# Substitutions in a nanobody directed at the LeuA allosteric domain

The target was a Cyanophyceae protein containing the allosteric (dimerisation) domain of 2-isopropylmalate synthase, LeuA.

Target sequence: MFSFGQQYFQSINYDYKASGQSLTRFQLKGFKVNYNVLQSEVQCNIGAQAMIKVSVDNQDVLEVAECAGPVSALDKALRKALVQFYPVIDSFYLTDYKVRILNGEAGTSARIRVLVESSDDHQRWSTIGVSANILEASYQAVASGIEYGLCRVVPAVALI

Starting nanobody, numbered sequentially rather than by an antibody scheme: QVQLVETGGGLVQPGGSLRLSCTASGFPHEHGPMNWVRQAPGKGLEWLSGIISIDDITYYADSVKGRFTISRDNAKNTLYLQMNSLQPDDTAVYFCAKPAIVGGKLVLSREKAIWGQGTQVTVSS

A model of the two together, with the target as the first chain:
């Protein structure tokens, strides 16, 4: 019991660094996600942290966010980093998140497909991520969702 | 399908306070930017305050800064405007609004943004 004792945390960390990616509205540099496995029953309690680095128009931005889950923390951090350049991102929101295992093989080597649906109250769109790692697949889907939304409404950004 | 409904307007004496509420249907308030705008008799629209969903960052027009506070309660799907130190010049119809996306920017146009019906606030002795 933590009322008089130590609080114990075990963290799961995931590092992703993008290299050579060409994006039309922002360039992903990388992200880190930490997840606390000892917090189990409290919704909206801070159970995950995400740090993300992006570049927009040759300006690097590093942002952090905390949320109950790792994908939610990553999504929030990415949106925090971008909203100062694209306030319109605040009008985009996730409407669905689905995970499927591809190739039907048992075991940890199966590829994971994450599908994200986004909306801006006028249109809905879906994006996917595929990876052996669910955090990487989820990131790909979420980042692509924001990128697609921006490409529909914002003129291309020069990344030179 | 998307609707905004304001409540909480009324008559108040100078120096008094009111809290306006705006309830959304067809989308949750926690998704996207929301704004308060007023229209005094015979005048155009005046933007007062805005809030974005990312960390609930708030913005205020100079004319109301320090007197008005925008907030929201996600559990009640409701946007609020707390108005303190009201003066006769604050008499107006108050609207909540969700901006539209035009040319990659957020715009509070009468034709494209989503507006409530408005609630009357009258500050008078």
């Amino acid at each position: 019991m933590f009322s008089f004792g130590q609080q114990y945390f075990q963290s799961i960390n995931y590092d992703y660094k993008a290299s050579g990616q060409s994006l039309t509205r922002f360039q992903l540099k990388g992200f880190k996600v930490n997840y606390n496995v000892l917090q189990s029953e409290v919704q909206c309690n801070i159970g995950a942290q995400a740090m993300i680095k992006v570049s927009v128009d040759n300006q690097d931005v590093l942002e952090v966010a905390e949320c109950a889950g790792p994908v939610s923390a990553l999504d929030k951090a990415l949106r925090k980093a971008l909203v100062q350049f694209y306030p319109v991102i605040d009008s985009f929101y996730l409407t669905d998140y689905k995970v499927r295992i591809l190739n039907g093989e048992a075991g940890t080597s199966a590829r994971i497909r994450v599908l994200v649906e986004s909306s801006d109250d006028h249109q809905r769109w879906s994006t996917i991520g595929v990876s052996a790692n669910i955090l990487e697949a989820s990131y790909q889907a979420v980042a692509s969702g924001i990128e697609y939304g921006l490409c529909r409404v914002v003129p291309a950004v020069a990344l030179i | 399908q998307v609707q905004l409904v304001e409540t909480g307007g009324g008559l108040v004496q100078p120096g008094g306070s009111l809290r306006l509420s705006c309830t959304a249907s067809g989308f949750p308030h926690e998704h996207g930017p929301m704004n308060w705008v007023r229209q005094a008799p015979g005048k155009g629209l005046e933007w007062l305050s805005g809030i974005i969903s990312i960390d609930d960052i708030t913005y205020y027009a100079d004319s109301v800064k320090g007197r008005f506070t925008i907030s929201r309660d996600n559990a009640k799907n409701t946007l609020y405007l707390q108005m303190n130190s009201l003066q006769p010049d604050d008499t107006a119809v108050y609207f909540c609004a969700k901006p539209a996306i035009v040319g990659g920017k957020l715009v509070l146009s009468r034709e494209k943004a989503i507006w409530g019906q408005g609630t009357q606030v009258t500050v008078s002795s």

All structures and binding changes described here were predicted by computation, and none was measured.

## Step 1: L106->F

Following L106->F in CDR3, the target was predicted to be bound better than by the starting design. Leucine had rested against target P87 and V88. Phenylalanine kept those neighbours and also reached D90 and S91, suggesting that a flat ring covered this patch more fully. The substitution was carried forward, although binder S53 lost a hydrogen bond to target D90 and binder I101 lost contact with target S91 and V153.

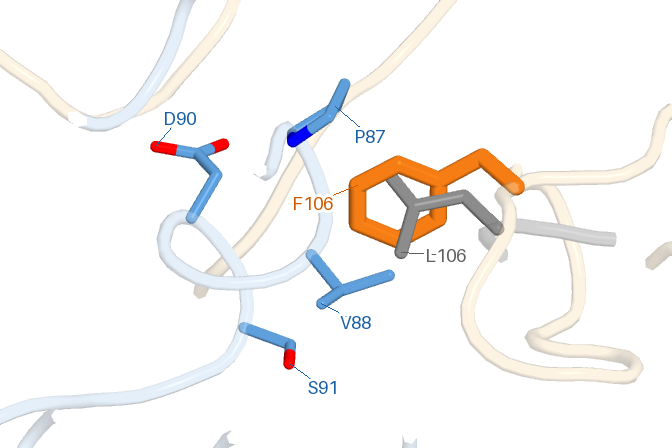
L106->F beside target P87, V88, D90 and S91, with the old side chain gray, the new one orange and target residues blue. Dashes in these pictures mark polar contacts in a single prediction; only those that persist from model to model count as bonds in the text.

## Step 2: P33->F

The P33->F substitution in CDR1 severely compromised predicted affinity. Proline had lain against target D90, whereas the variant could not be placed reliably on the target. Proline restricts the backbone, so its removal may have unsettled the loop. P33 was retained.

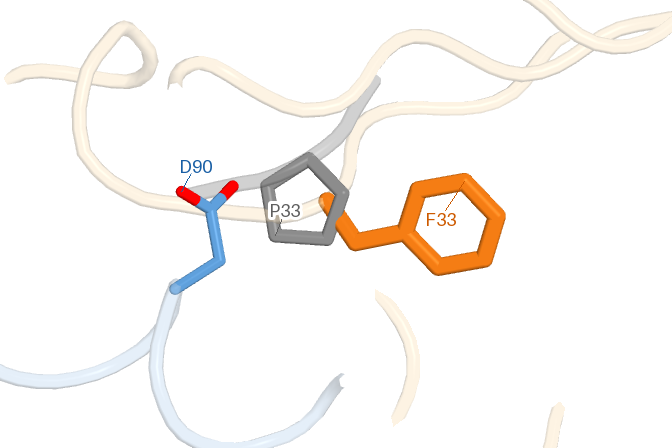
P33->F beside target D90.

## Step 3: I52->W

I52->W in CDR2 appeared to impair binding in the model. Isoleucine had touched target V83 and D90, and tryptophan exchanged V83 for P87, perhaps because its rigid ring fitted poorly beside the valine. A new hydrogen bond from binder H31 to target Y93 did not compensate, and the substitution was dropped.

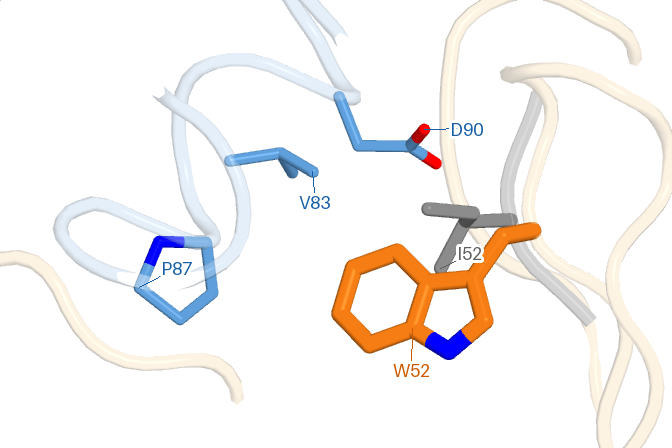
I52->W with target V83, P87 and D90.

## Step 4: H31->V

In the H31->V variant, predicted recognition of the target was far poorer than in the best design so far. This CDR1 histidine had contacted target S91 and Y93; with valine, no dependable arrangement of the complex emerged. The site may have needed histidine's ring or its polarity, and H31 stayed.

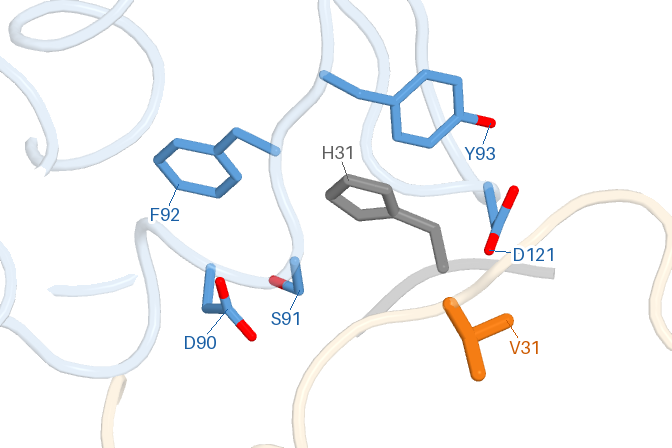
H31->V near target S91, Y93 and D121.

## Step 5: G104->K

Following G104->K in CDR3, the target was expected to be bound less well than by the best design so far. Glycine had formed a backbone-to-backbone hydrogen bond with target V153. With lysine, the nanobody shifted, bonding instead to the backbone of target V154 and touching P155, while binder S53 regained its bond to target D90. The lysine also lay near target R25, so repulsion between positive charges may have contributed. Glycine was kept.

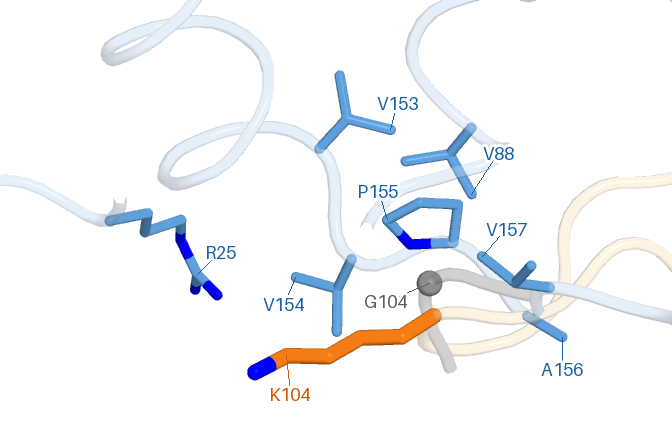
G104->K with target R25, V153, V154 and P155.

## Step 6: P33->N

The P33->N substitution sharply reduced computed affinity and was discarded. Asparagine could in principle have donated a hydrogen bond to target D90, which proline had touched, but the model found no convincing way to seat the nanobody. Similar results with aromatic and small polar residues pointed to a need for proline's particular shape.

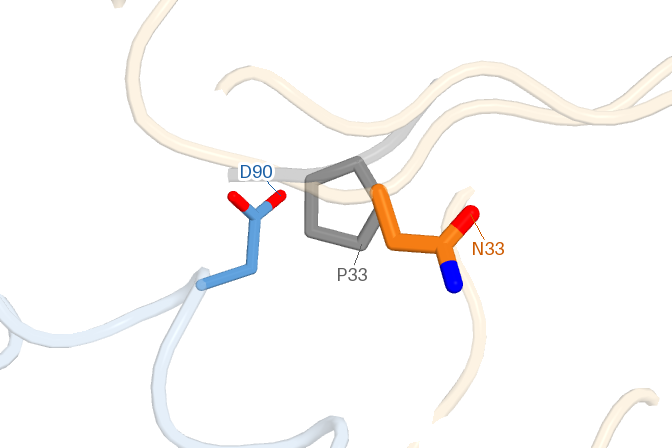
P33->N beside target D90.

## Step 7: I101->L

I101->L in CDR3 appeared to have essentially no effect on modelled binding. Both isomers touched target V88, suggesting that either branching pattern suited this nonpolar contact. The backbone hydrogen bond between binder G104 and target V153 disappeared without evident cost. With nothing gained, I101 remained.

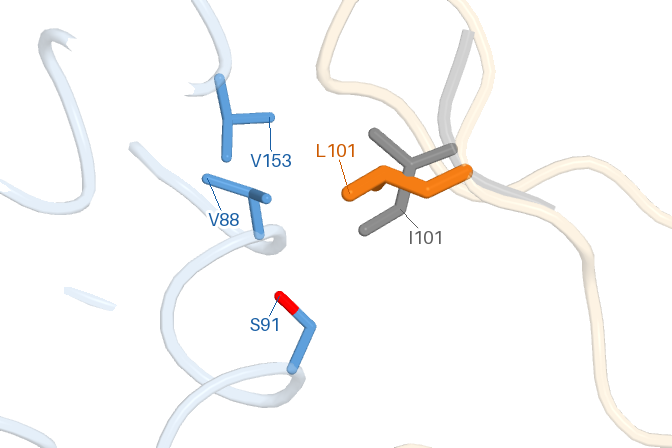
I101->L with target V88, S91 and V153.

## Step 8: D55->I

In the D55->I variant, computed recognition was far poorer than in the best design so far. The CDR2 aspartate had formed salt bridges with K76 and K80 on a target helix, while the variant had no trustworthy binding position. A nonpolar side chain was probably ill suited to these charged surroundings, although this did not establish the value of the bridges themselves. D55 was retained.

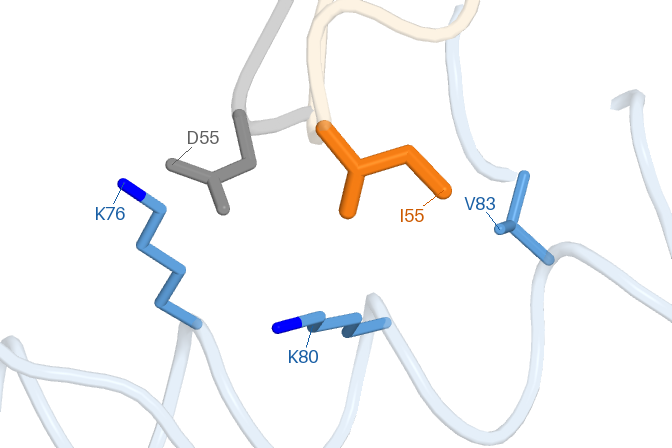
D55->I near target K76, K80 and V83.

## Step 9: H31->M

Following H31->M, the target was predicted to be bound far worse than by the best design so far. Methionine is longer and more flexible than valine, yet the complex was again too uncertain to interpret. Reach alone apparently could not replace histidine against target S91 and Y93, and the substitution was rejected.

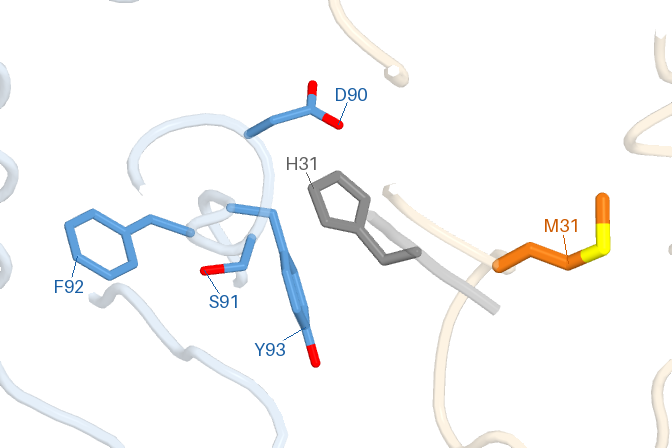
H31->M with target D90, S91, F92 and Y93.

## Step 10: I52->R

The I52->R substitution boosted predicted affinity and was carried forward alongside F106. Like isoleucine, and unlike tryptophan, arginine lay against both target V83 and D90. Its positive charge may have complemented D90, although no salt bridge was modelled there. Elsewhere, binder I101 regained contact with target V153, while binder D55 lost its salt bridges to target K76 and K80. These mixed changes did not clearly explain the gain.

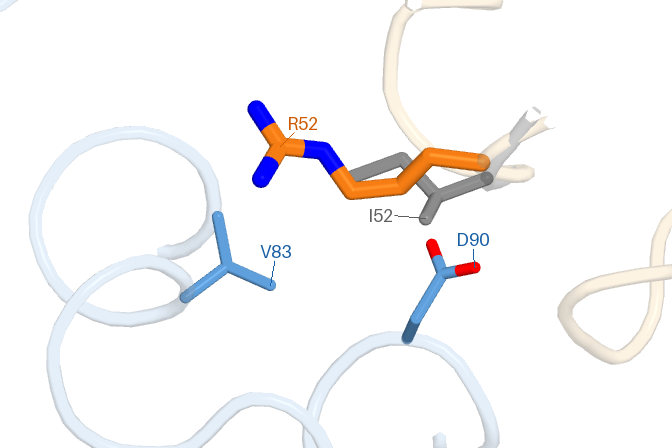
I52->R beside target V83 and D90.

## Step 11: S53->N

S53->N in CDR2 appeared to leave predicted binding about the same. Both residues bonded to target D90 through their backbone, which plausibly explained the tolerance. Binder D55 gained contact with target K80 to no clear benefit, and serine stayed.

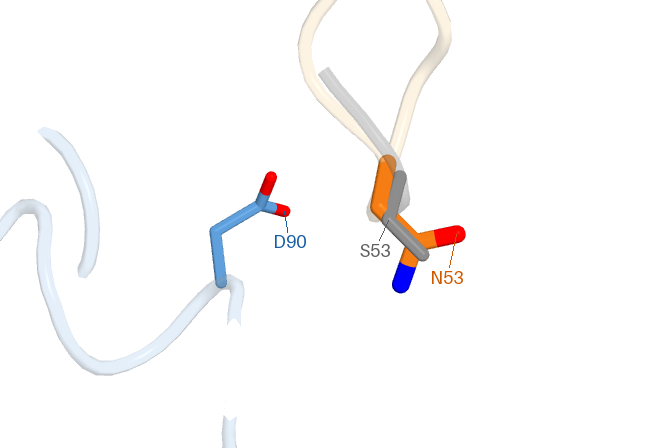
S53->N beside target D90.

## Step 12: I54->L

In the I54->L variant, modelled recognition was improved over the best design so far. This CDR2 residue still nestled against target R79, K80 and V83 and kept its backbone hydrogen bond to D90, but its side chain no longer pressed against that aspartate. Meanwhile, binder S53 gained hydrogen bonds to the backbone and side chain of target D90. Moving the branch point outward may have let the loop settle more favorably. L54 was carried forward.

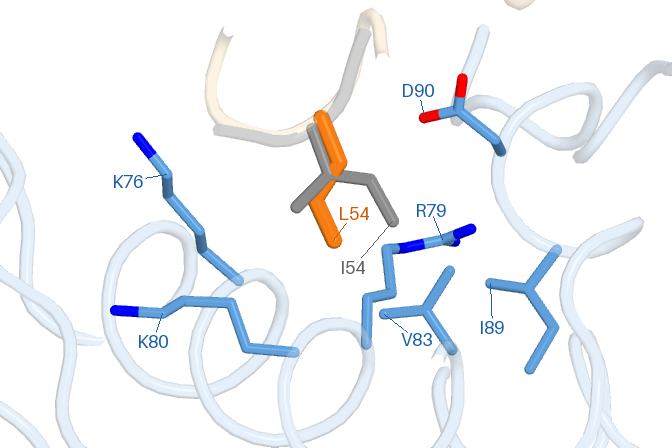
I54->L among target R79, K80, V83 and D90.

## Step 13: I101->V

Following I101->V, the target was expected to be bound about as well as by the best design so far. The shorter valine still met target V88 but no longer reached V153, suggesting that the latter contact mattered little. The substitution was not adopted.

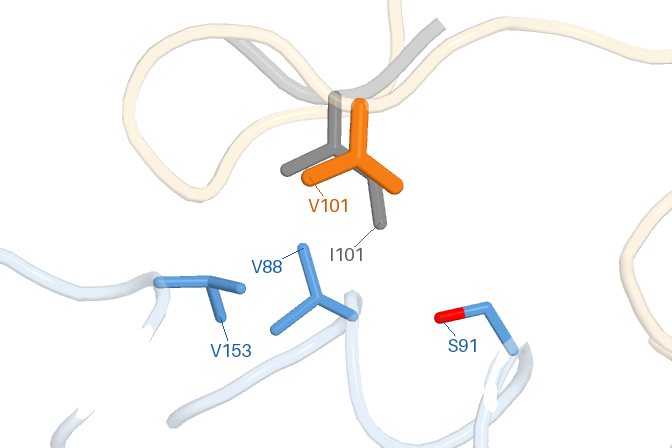
I101->V with target V88, S91 and V153.

## Step 14: L54->W

The L54->W substitution greatly weakened computed affinity. Tryptophan preserved the contacts with target K80 and V83 and the backbone hydrogen bond to D90, but lost R79. That loss alone hardly explained so large a decline; the bulky ring may have fitted poorly against the helix. Leucine was kept.

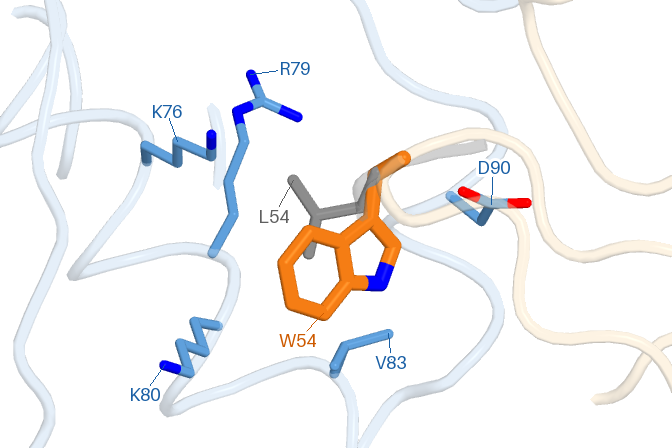
L54->W among target R79, K80, V83 and D90.

## Step 15: H31->I

H31->I appeared to impair predicted binding and was set aside. By this stage, histidine lay against target Y93 and formed hydrogen bonds with Y93 and D121. Isoleucine, whose side chain cannot make such bonds, only grazed D121. Binder S53 also lost hydrogen bonds to target D90, and binder F106 lost contact with that aspartate, suggesting that the disturbance spread beyond CDR1.

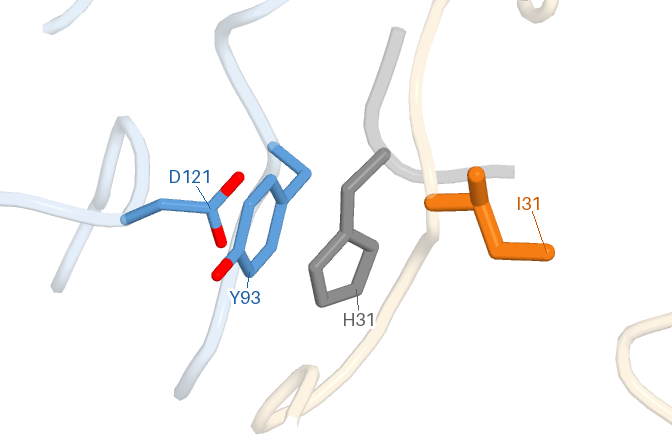
H31->I near target Y93 and D121.

## Step 16: F106->H

In the F106->H variant, predicted recognition roughly equalled that of the best design so far. Histidine stayed against target V88 and gave up P87 and D90, but formed a hydrogen bond with S91. That polar interaction may have offset the reduced coverage. F106 remained.

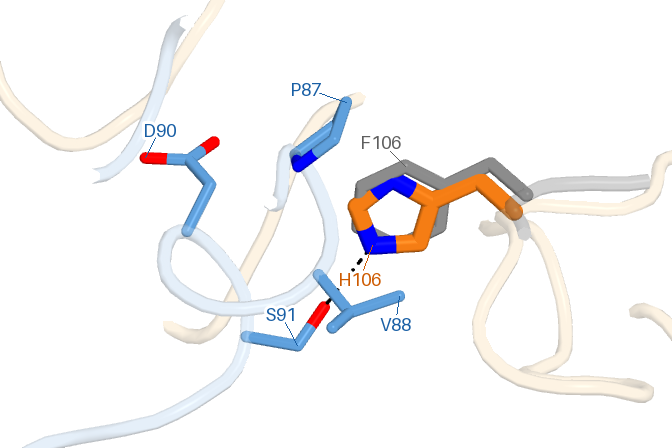
F106->H with target P87, V88, D90 and S91.

## The resulting design and the target's preferences

The best design overall combined I52->R, I54->L and L106->F. It was predicted to bind far better than the starting nanobody, with moderate confidence in the modelled interface.

Final sequence: QVQLVETGGGLVQPGGSLRLSCTASGFPHEHGPMNWVRQAPGKGLEWLSGIRSLDDITYYADSVKGRFTISRDNAKNTLYLQMNSLQPDDTAVYFCAKPAIVGGKFVLSREKAIWGQGTQVTVSS

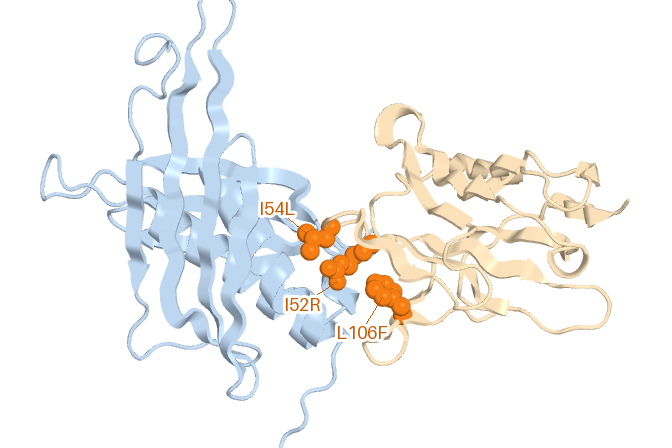
The whole final complex, with the target pale blue, the binder pale orange and the side chains that differ from the start as orange spheres.

The predictions favored a binder that surrounded target D90 using all three CDRs while covering the nearby nonpolar residues V83, P87 and V88. In CDR1, they favored proline at position 33, against target D90, and histidine at 31, whose polar ring could bond to target Y93 and D121. Every replacement tried at either position lowered predicted binding.

In CDR2, the preferred residues were arginine at 52, spanning target V83 and D90, and leucine at 54, against target R79, K80 and V83. Position 53 bonded to target D90 through its backbone and accepted serine or asparagine. Aspartate was strongly favored over isoleucine at 55, although that comparison preceded the loss of its salt bridges.

In CDR3, the predictions favored a ring at 106, either phenylalanine or histidine, that reached target V88 and S91. Isoleucine, leucine and valine served similarly at 101, and glycine suited 104, beside the backbone of target V153. They argued against tryptophan at binder positions 52 and 54, nonpolar replacements at 31 and 55, the removal of P33, and a lysine at 104 close to target R25.